# Mutations in a minibinder against a HEPN AbiU2-like protein

The target is a HEPN AbiU2-like domain-containing protein from Nitrospiraceae.

Target sequence: MTDLDAVLNAHQASLDCLNIVGDLLEKSRKSAIFHNTIFFNKSLEQAQHLLLSSKEELADSVIVSLLSTFERIVFDHLGSSGKTKDQGLNDVIKHFKKRVSTRTYRDAELLCGYRHWVAHGKRWPQPSAADPANTHKCLTDFLKQARLM

Starting binder sequence: DFFSPSLLRQLERPVERALRSGPEVRRAVERFIDVFARLAREELGPDSPYYRAFERFAERLRRAS

Folding the sequences together gives this model.
């Protein structure tokens, strides 16, 4: 099990809990379970909106965490070969351009753009689609093709 | 009803996924389950099969930590 797997598992466990909250909001919105939560005293529509926003923020946080973990994995390998700490995620991906398929390289570049967009508060139109599962698959494929796993 | 077999089944998967994750996630899912356990104990009593099931989930997470 890789550190990327642990990050995805954390996301999926958290998302399962949010889905349970969603079911409970539909069945028992007035339950005491919600008294000290952001769902207290909300209409069903308001509560569902808050839940969807929470899922979106969770997904973005996980995508960023997957990319940071991936960056660390690669730098740990390159650090053994004397690479500098000045390099960023884009430099990491470019370093292995010839070792990975064109598709995997392009998907990794799109994920870098997505992280940049998230990190700057989504101030311009969304540059690409991303989700935790597809991010995990892309980064895992990249590591396999680059022979870092 | 709030306490149902469906709720127990829904909790199985996040527990299993948390067991395959780090201690921070295990603790977070444990705290989530503790809310249900406390409510079940207060409303149904300590002999309730729901309270006992929630406590078993929480104990699995504590043992893994």
């Amino acid at each position: 099990m890789t550190d990327l797997d642990a990050v995805l598992n954390a996301h999926q466990a958290s998302l399962d809990c949010l889905n349970i909250v969603g079911d409970l909001l539909e069945k028992s919105r007035k339950s005491a379970i919600f008294h000290n939560t952001i769902f207290f005293n909300k209409s069903l529509e308001q509560a569902q909106h808050l839940l969807l926003s929470s899922k979106e923020e969770l997904a973005d946080s996980v995508i960023v965490s997957l990319l940071s973990t991936f960056e660390r994995i690669v730098f740990d390998h390159l650090g053994s070969s004397g690479k500098t700490k000045d390099q960023g995620l884009n430099d990491v991906i470019k370093h292995f351009k010839k070792r990975v398929s064109t598709r995997t390289y392009r998907d990794a570049e799109l994920l870098c753009g997505y992280r940049h967009w998230v990190a700057h508060g989504k101030r311009w139109p969304q540059p690409s689609a991303a989700d935790p599962a597809n991010t995990h698959k892309c980064l895992t494929d990249f590591l396999k093709q680059a022979r870092l796993m | 009803d709030f306490f149902s077999p469906s709720l127990l089944r829904q909790l199985e998967r996040p527990v299993e996924r948390a067991l395959r994750s780090g201690p921070e996630v295990r603790r977070a899912v444990e705290r989530f389950i503790d809310v249900f356990a406390r409510l079940a104990r207060e409303e149904l009593g300590p002999d309730s099969p729901y309270y006992r099931a929630f406590e078993r989930f929480a104990e699995r997470l504590r043992r893994a930590s």

All structures and outcomes come from prediction, and none has been confirmed by experiment.

## Q10L

The first candidate replaces polar Q10, in the binder's first helix, with leucine. The starting design, the initial incumbent, has no dependable pose from which to read contacts. The calculation disfavors the mutation. Placement remains uncertain, so no contact explains the loss.

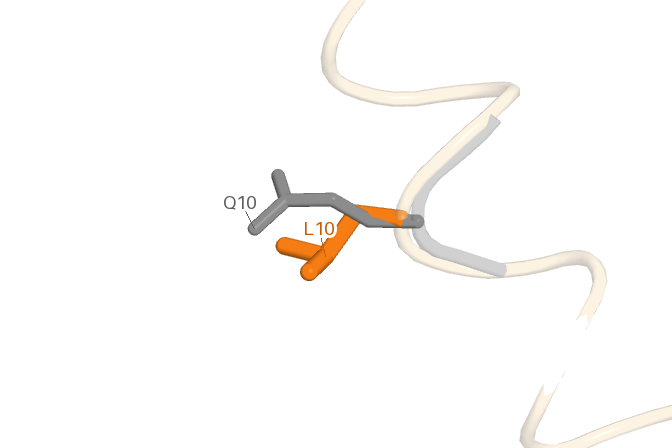
Q10L with the old binder laid onto the new pose and no target residue near enough to draw; close-ups show old side chains gray, new ones orange and target residues blue. Dashes in these pictures mark polar contacts in a single prediction; the text follows the consensus of the predictions, so the two can differ.

## F36N

Binder F36, in the second helix and also without assignable contacts, becomes a small, polar asparagine. This candidate scores below the incumbent. It too lacks a reliable pose, though losing a large hydrophobic surface is a plausible cost.

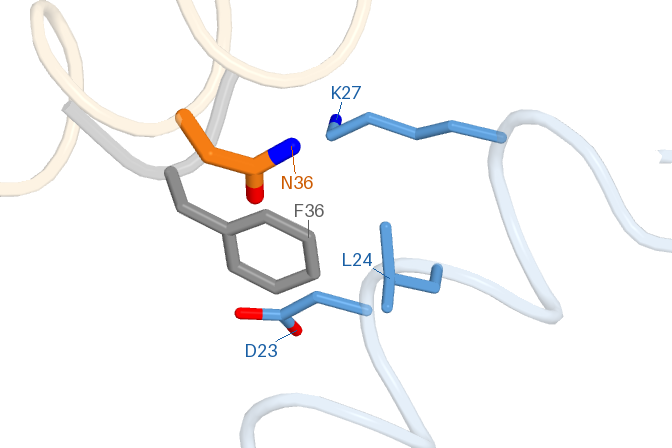
F36N with target D23, L24 and K27, the old binder laid onto the new pose.

## V29Y

Tyrosine puts an aromatic ring at binder V29, a second-helix residue whose partners are undetermined. Computed binding goes down. The model still cannot place the binder with confidence, leaving the cause open.

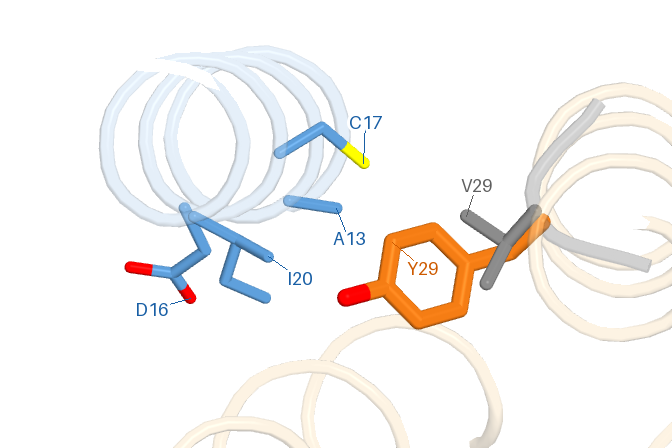
V29Y with target A13, D16, C17 and I20.

## F32H

One turn further along, binder F32, likewise without known partners, becomes histidine. The mutation is expected to hurt. No trustworthy pose emerges, but a smaller, more polar ring may pack less well.

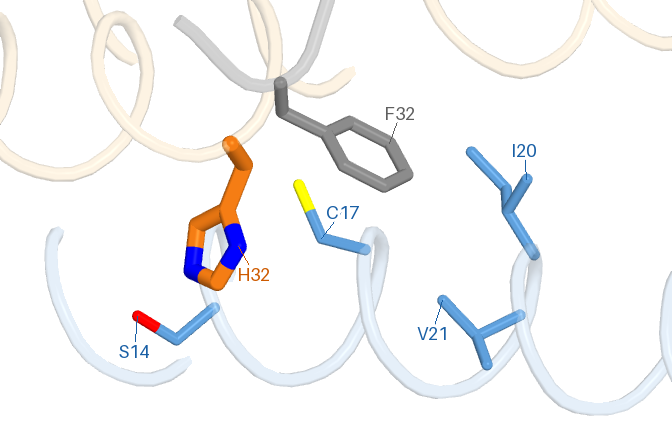
F32H with target S14, C17, I20 and V21.

## V25H

Histidine replaces binder V25, early in the second helix, where contacts are again undefined. The candidate is inferior by the score. Its arrangement on the target stays unresolved and offers no explanation.

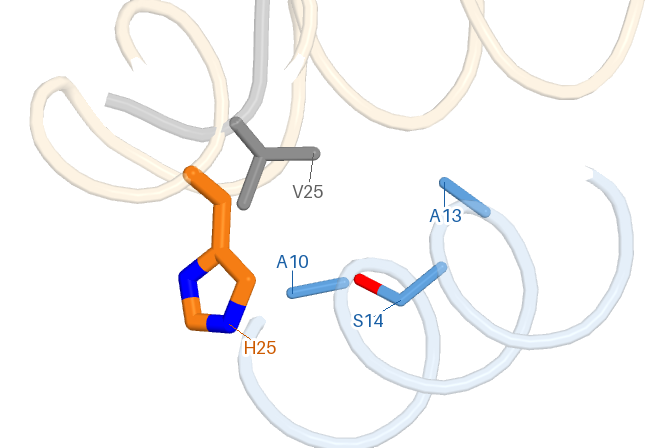
V25H with target A10, A13 and S14.

## S21A

Binder S21, in the loop between the first two helices, has no established contacts and loses its hydroxyl to become alanine. The calculation strongly favors this candidate, which becomes the incumbent. A confident pose appears, with A21 against target N9 and A10. A methyl group probably suits this close approach better than a hydroxyl, which is costly to bury without a partner.

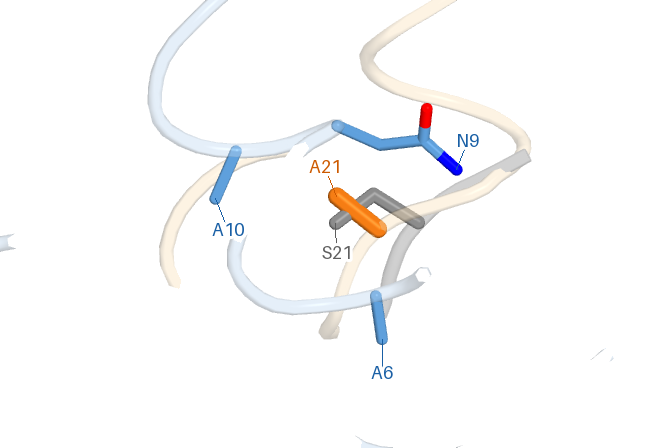
S21A with target A6, N9 and A10.

## R20L

Leucine replaces binder R20, at the end of the first helix, which rests against target M1 and N9 and hydrogen-bonds to N9 through its backbone. Computed binding goes up, and R20L joins S21A in the incumbent. L20 keeps all these contacts, while binder R17 trades a salt bridge with target D16 for a hydrogen bond to target Q12. An uncharged aliphatic side chain may be a better neighbor for methionine, although the shift at R17 could also contribute.

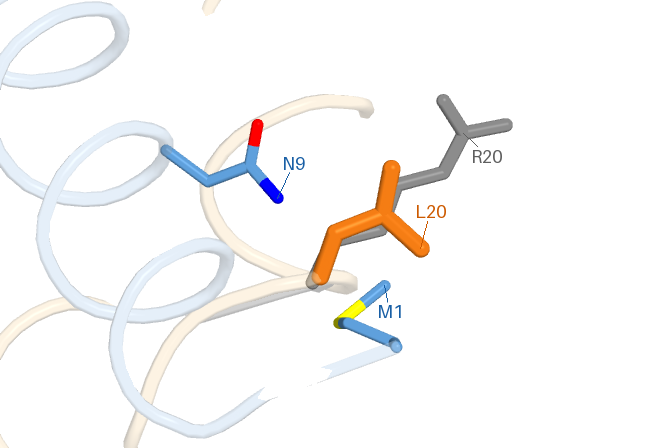
R20L with target M1 and N9.

## L11R

Binder L11, in the first helix, packs against target I20 and is mutated to arginine. The candidate scores far below the incumbent. The pose becomes unreliable, probably because a charged group cannot replace the hydrophobic contact between leucine and isoleucine.

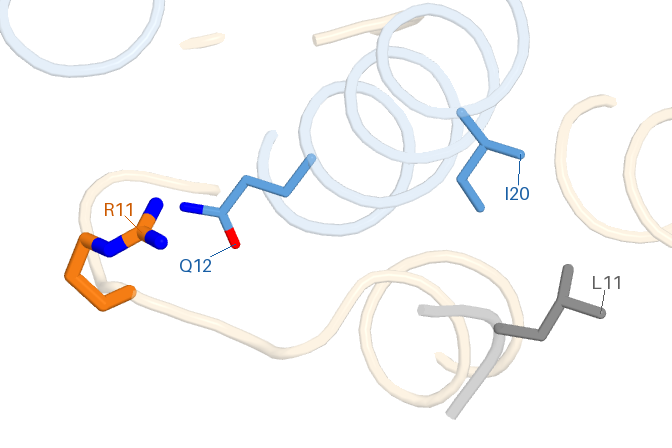
L11R with target Q12 and I20, the variant laid onto the earlier design's pose.

## F36D

In the incumbent, binder F36 lies against target L24; this candidate substitutes aspartate. Computed binding goes down sharply. The binder no longer has a well-defined position, consistent with a short, charged side chain being a poor partner for leucine.

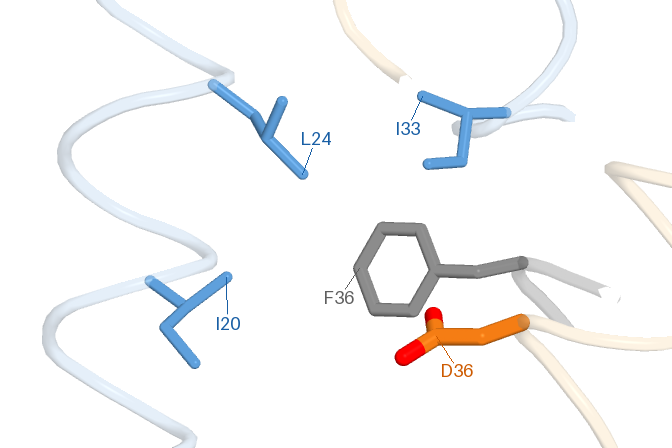
F36D with target I20, L24 and I33.

## F36M

The same binder phenylalanine, in contact with target L24, now becomes flexible, nonpolar methionine. By the score, the candidate is greatly inferior. M36 leaves L24 and only grazes target I33. Hydrophobicity alone thus seems insufficient, and the ring's breadth and rigidity may matter.

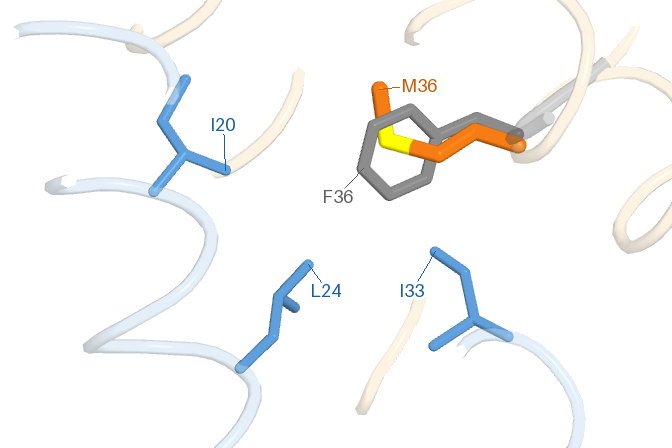
F36M with target I20, L24 and I33.

## P14Y

Tyrosine replaces binder P14, which sits in the first helix against target A13 and D16. The mutation is expected to hurt considerably. Confidence in the pose is lost. Compact proline likely lets the helices approach closely, whereas tyrosine would crowd them and also alter the backbone's preferences.

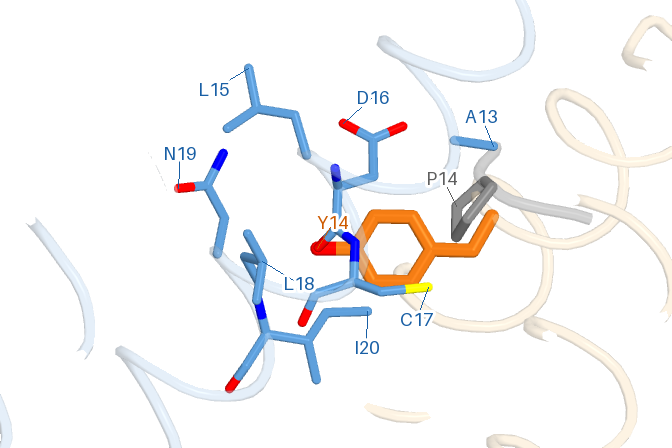
P14Y with target A13 and L15 through I20, the variant laid onto the earlier design's pose.

## V25I

Binder V25 touches target A10, and isoleucine enlarges it by one carbon. The calculation disfavors the change. I25 still meets A10, so the contacts do not explain the decline. Since histidine also scores below valine, space here may be limited.

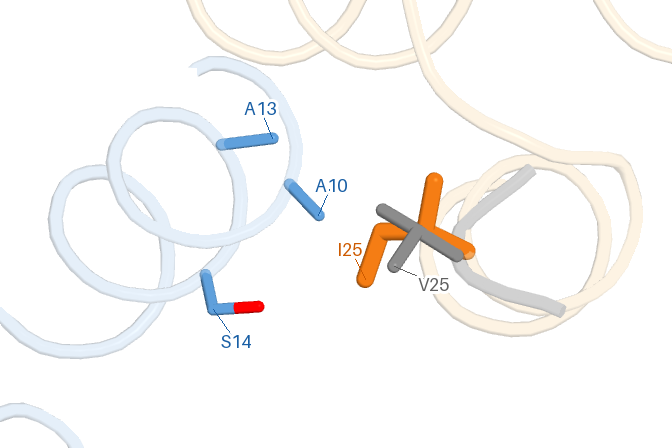
V25I with target A10, A13 and S14.

## L20F

Phenylalanine replaces binder L20, which packs against target M1 and N9 and forms a backbone hydrogen bond to N9. This candidate scores well below the incumbent. F20 retains the M1 contact and the hydrogen bond but stops packing against N9. Elsewhere, binder V29 loses target C17 and binder F36 gains target I33, suggesting that the rigid ring displaces the binder where leucine and arginine can adapt.

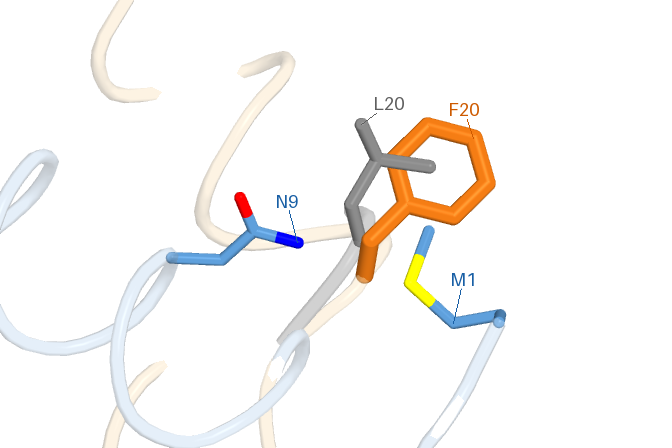
L20F with target M1 and N9.

## R17S

Binder R17, in the first helix, hydrogen-bonds to target N9 and Q12 and lies along Q12 and A13. The candidate shortens it to serine. Computed binding goes down steeply. S17 touches only A13, and binder V29 again parts from target C17. Serine apparently lacks the reach to engage the polar residues.

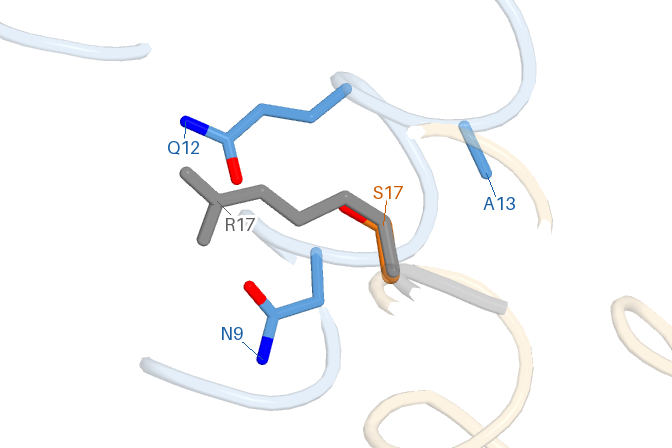
R17S with target N9, Q12 and A13.

## V35F

In the second helix, binder V35 contacts target I33 and is exchanged for phenylalanine. The mutation is heavily disfavored by the calculation. F35 keeps I33 and binder F36 also reaches it, but binder V29 loses target C17. Added bulk may tilt the helix away from its seat on the target.

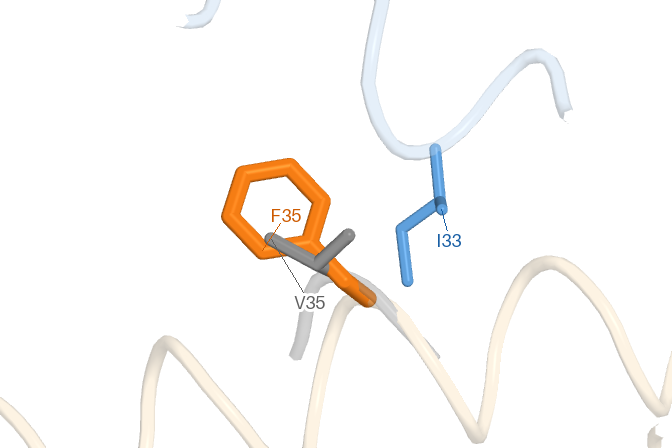
V35F with target I33.

## F2I

Binder F2, in the N-terminal loop, rests on target L24, S28 and I33 and becomes isoleucine. The candidate is superior by the score, so the incumbent takes on F2I. I2 gives up S28 but keeps both hydrophobic partners, while binder P14 gains target C17 and binder F36 gains target I33. The smaller side chain may allow the rest of the binder to settle closer.

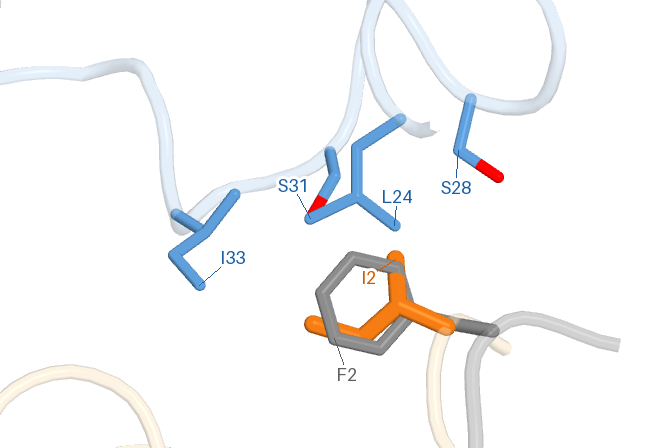
F2I with target L24, S28, S31 and I33.

## A18M

Methionine lengthens binder A18, a first-helix residue that only brushes target A13. The mutation is expected to hurt severely. No credible pose remains, which suggests that the light contact reflects a narrow gap with little room to fill.

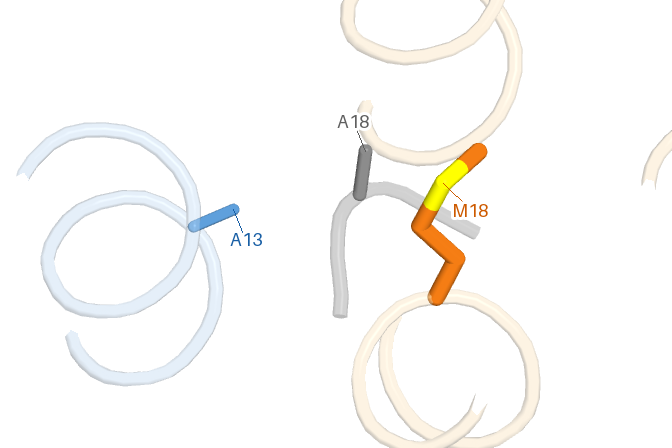
A18M with target A13.

## F36L

Binder F36, now against both target L24 and I33, is changed to leucine. The candidate scores below the incumbent. L36 holds only I33; binder I2 and L39 lose that residue, and binder P14 loses target C17. As with methionine, a nonpolar substitute misses L24, so the ring probably spans this patch and supports neighboring contacts.

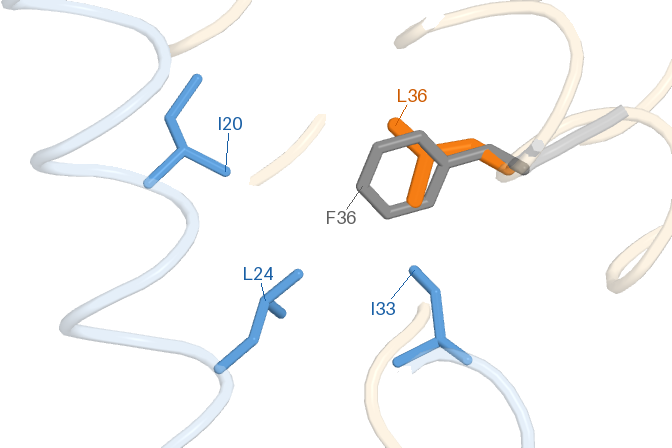
F36L with target I20, L24 and I33.

## The resulting design

The best design carries S21A + R20L + F2I. It scores far above the starting binder and has a confidently predicted interface.

Final binder sequence: DIFSPSLLRQLERPVERALLAGPEVRRAVERFIDVFARLAREELGPDSPYYRAFERFAERLRRAS

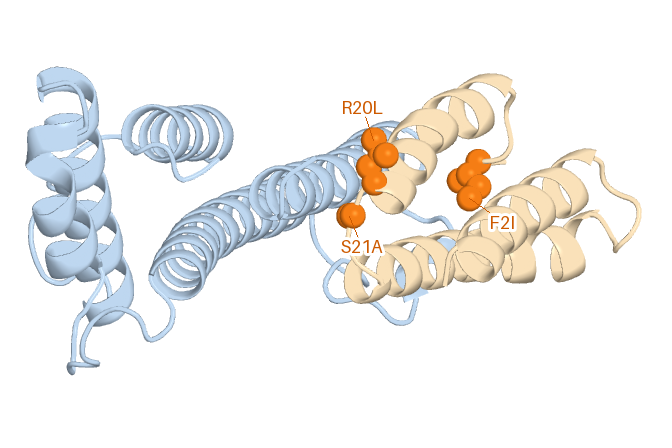
The whole final complex, with the target pale blue, the binder pale orange and side chains that differ from the start as orange spheres.

## What the predictions favor

The predictions favor hydrophobic coverage of target C17, I20, V21, L24 and I33. Binder L11 meets I20, V29 meets C17, and F32 bridges C17, I20 and V21. Binder I2 and F36 share L24 and I33, with V35 and L39 also against I33. Phenylalanine is preferred to every substitute tried at binder position 36, whereas aliphatic side chains score above it at positions 2, 20 and 35.

Near target N9, A10 and A13, the model prefers compact binder residues: P14, A18, A21 and V25. Beside them, binder L20 packs against target N9 and hydrogen-bonds to it through the backbone.

Long polar side chains suit the polar edge of the site. In the final model, binder R17 lies along target Q12 and A13 and has regained its salt bridge to D16. Binder R13, which no candidate mutates, also pairs with D16, and binder Q10 hydrogen-bonds to target D23 while touching I20.

The calculations argue against placing charge at binder positions 11 and 36, shortening R17, or adding bulk at positions 14, 18, 25 and 35.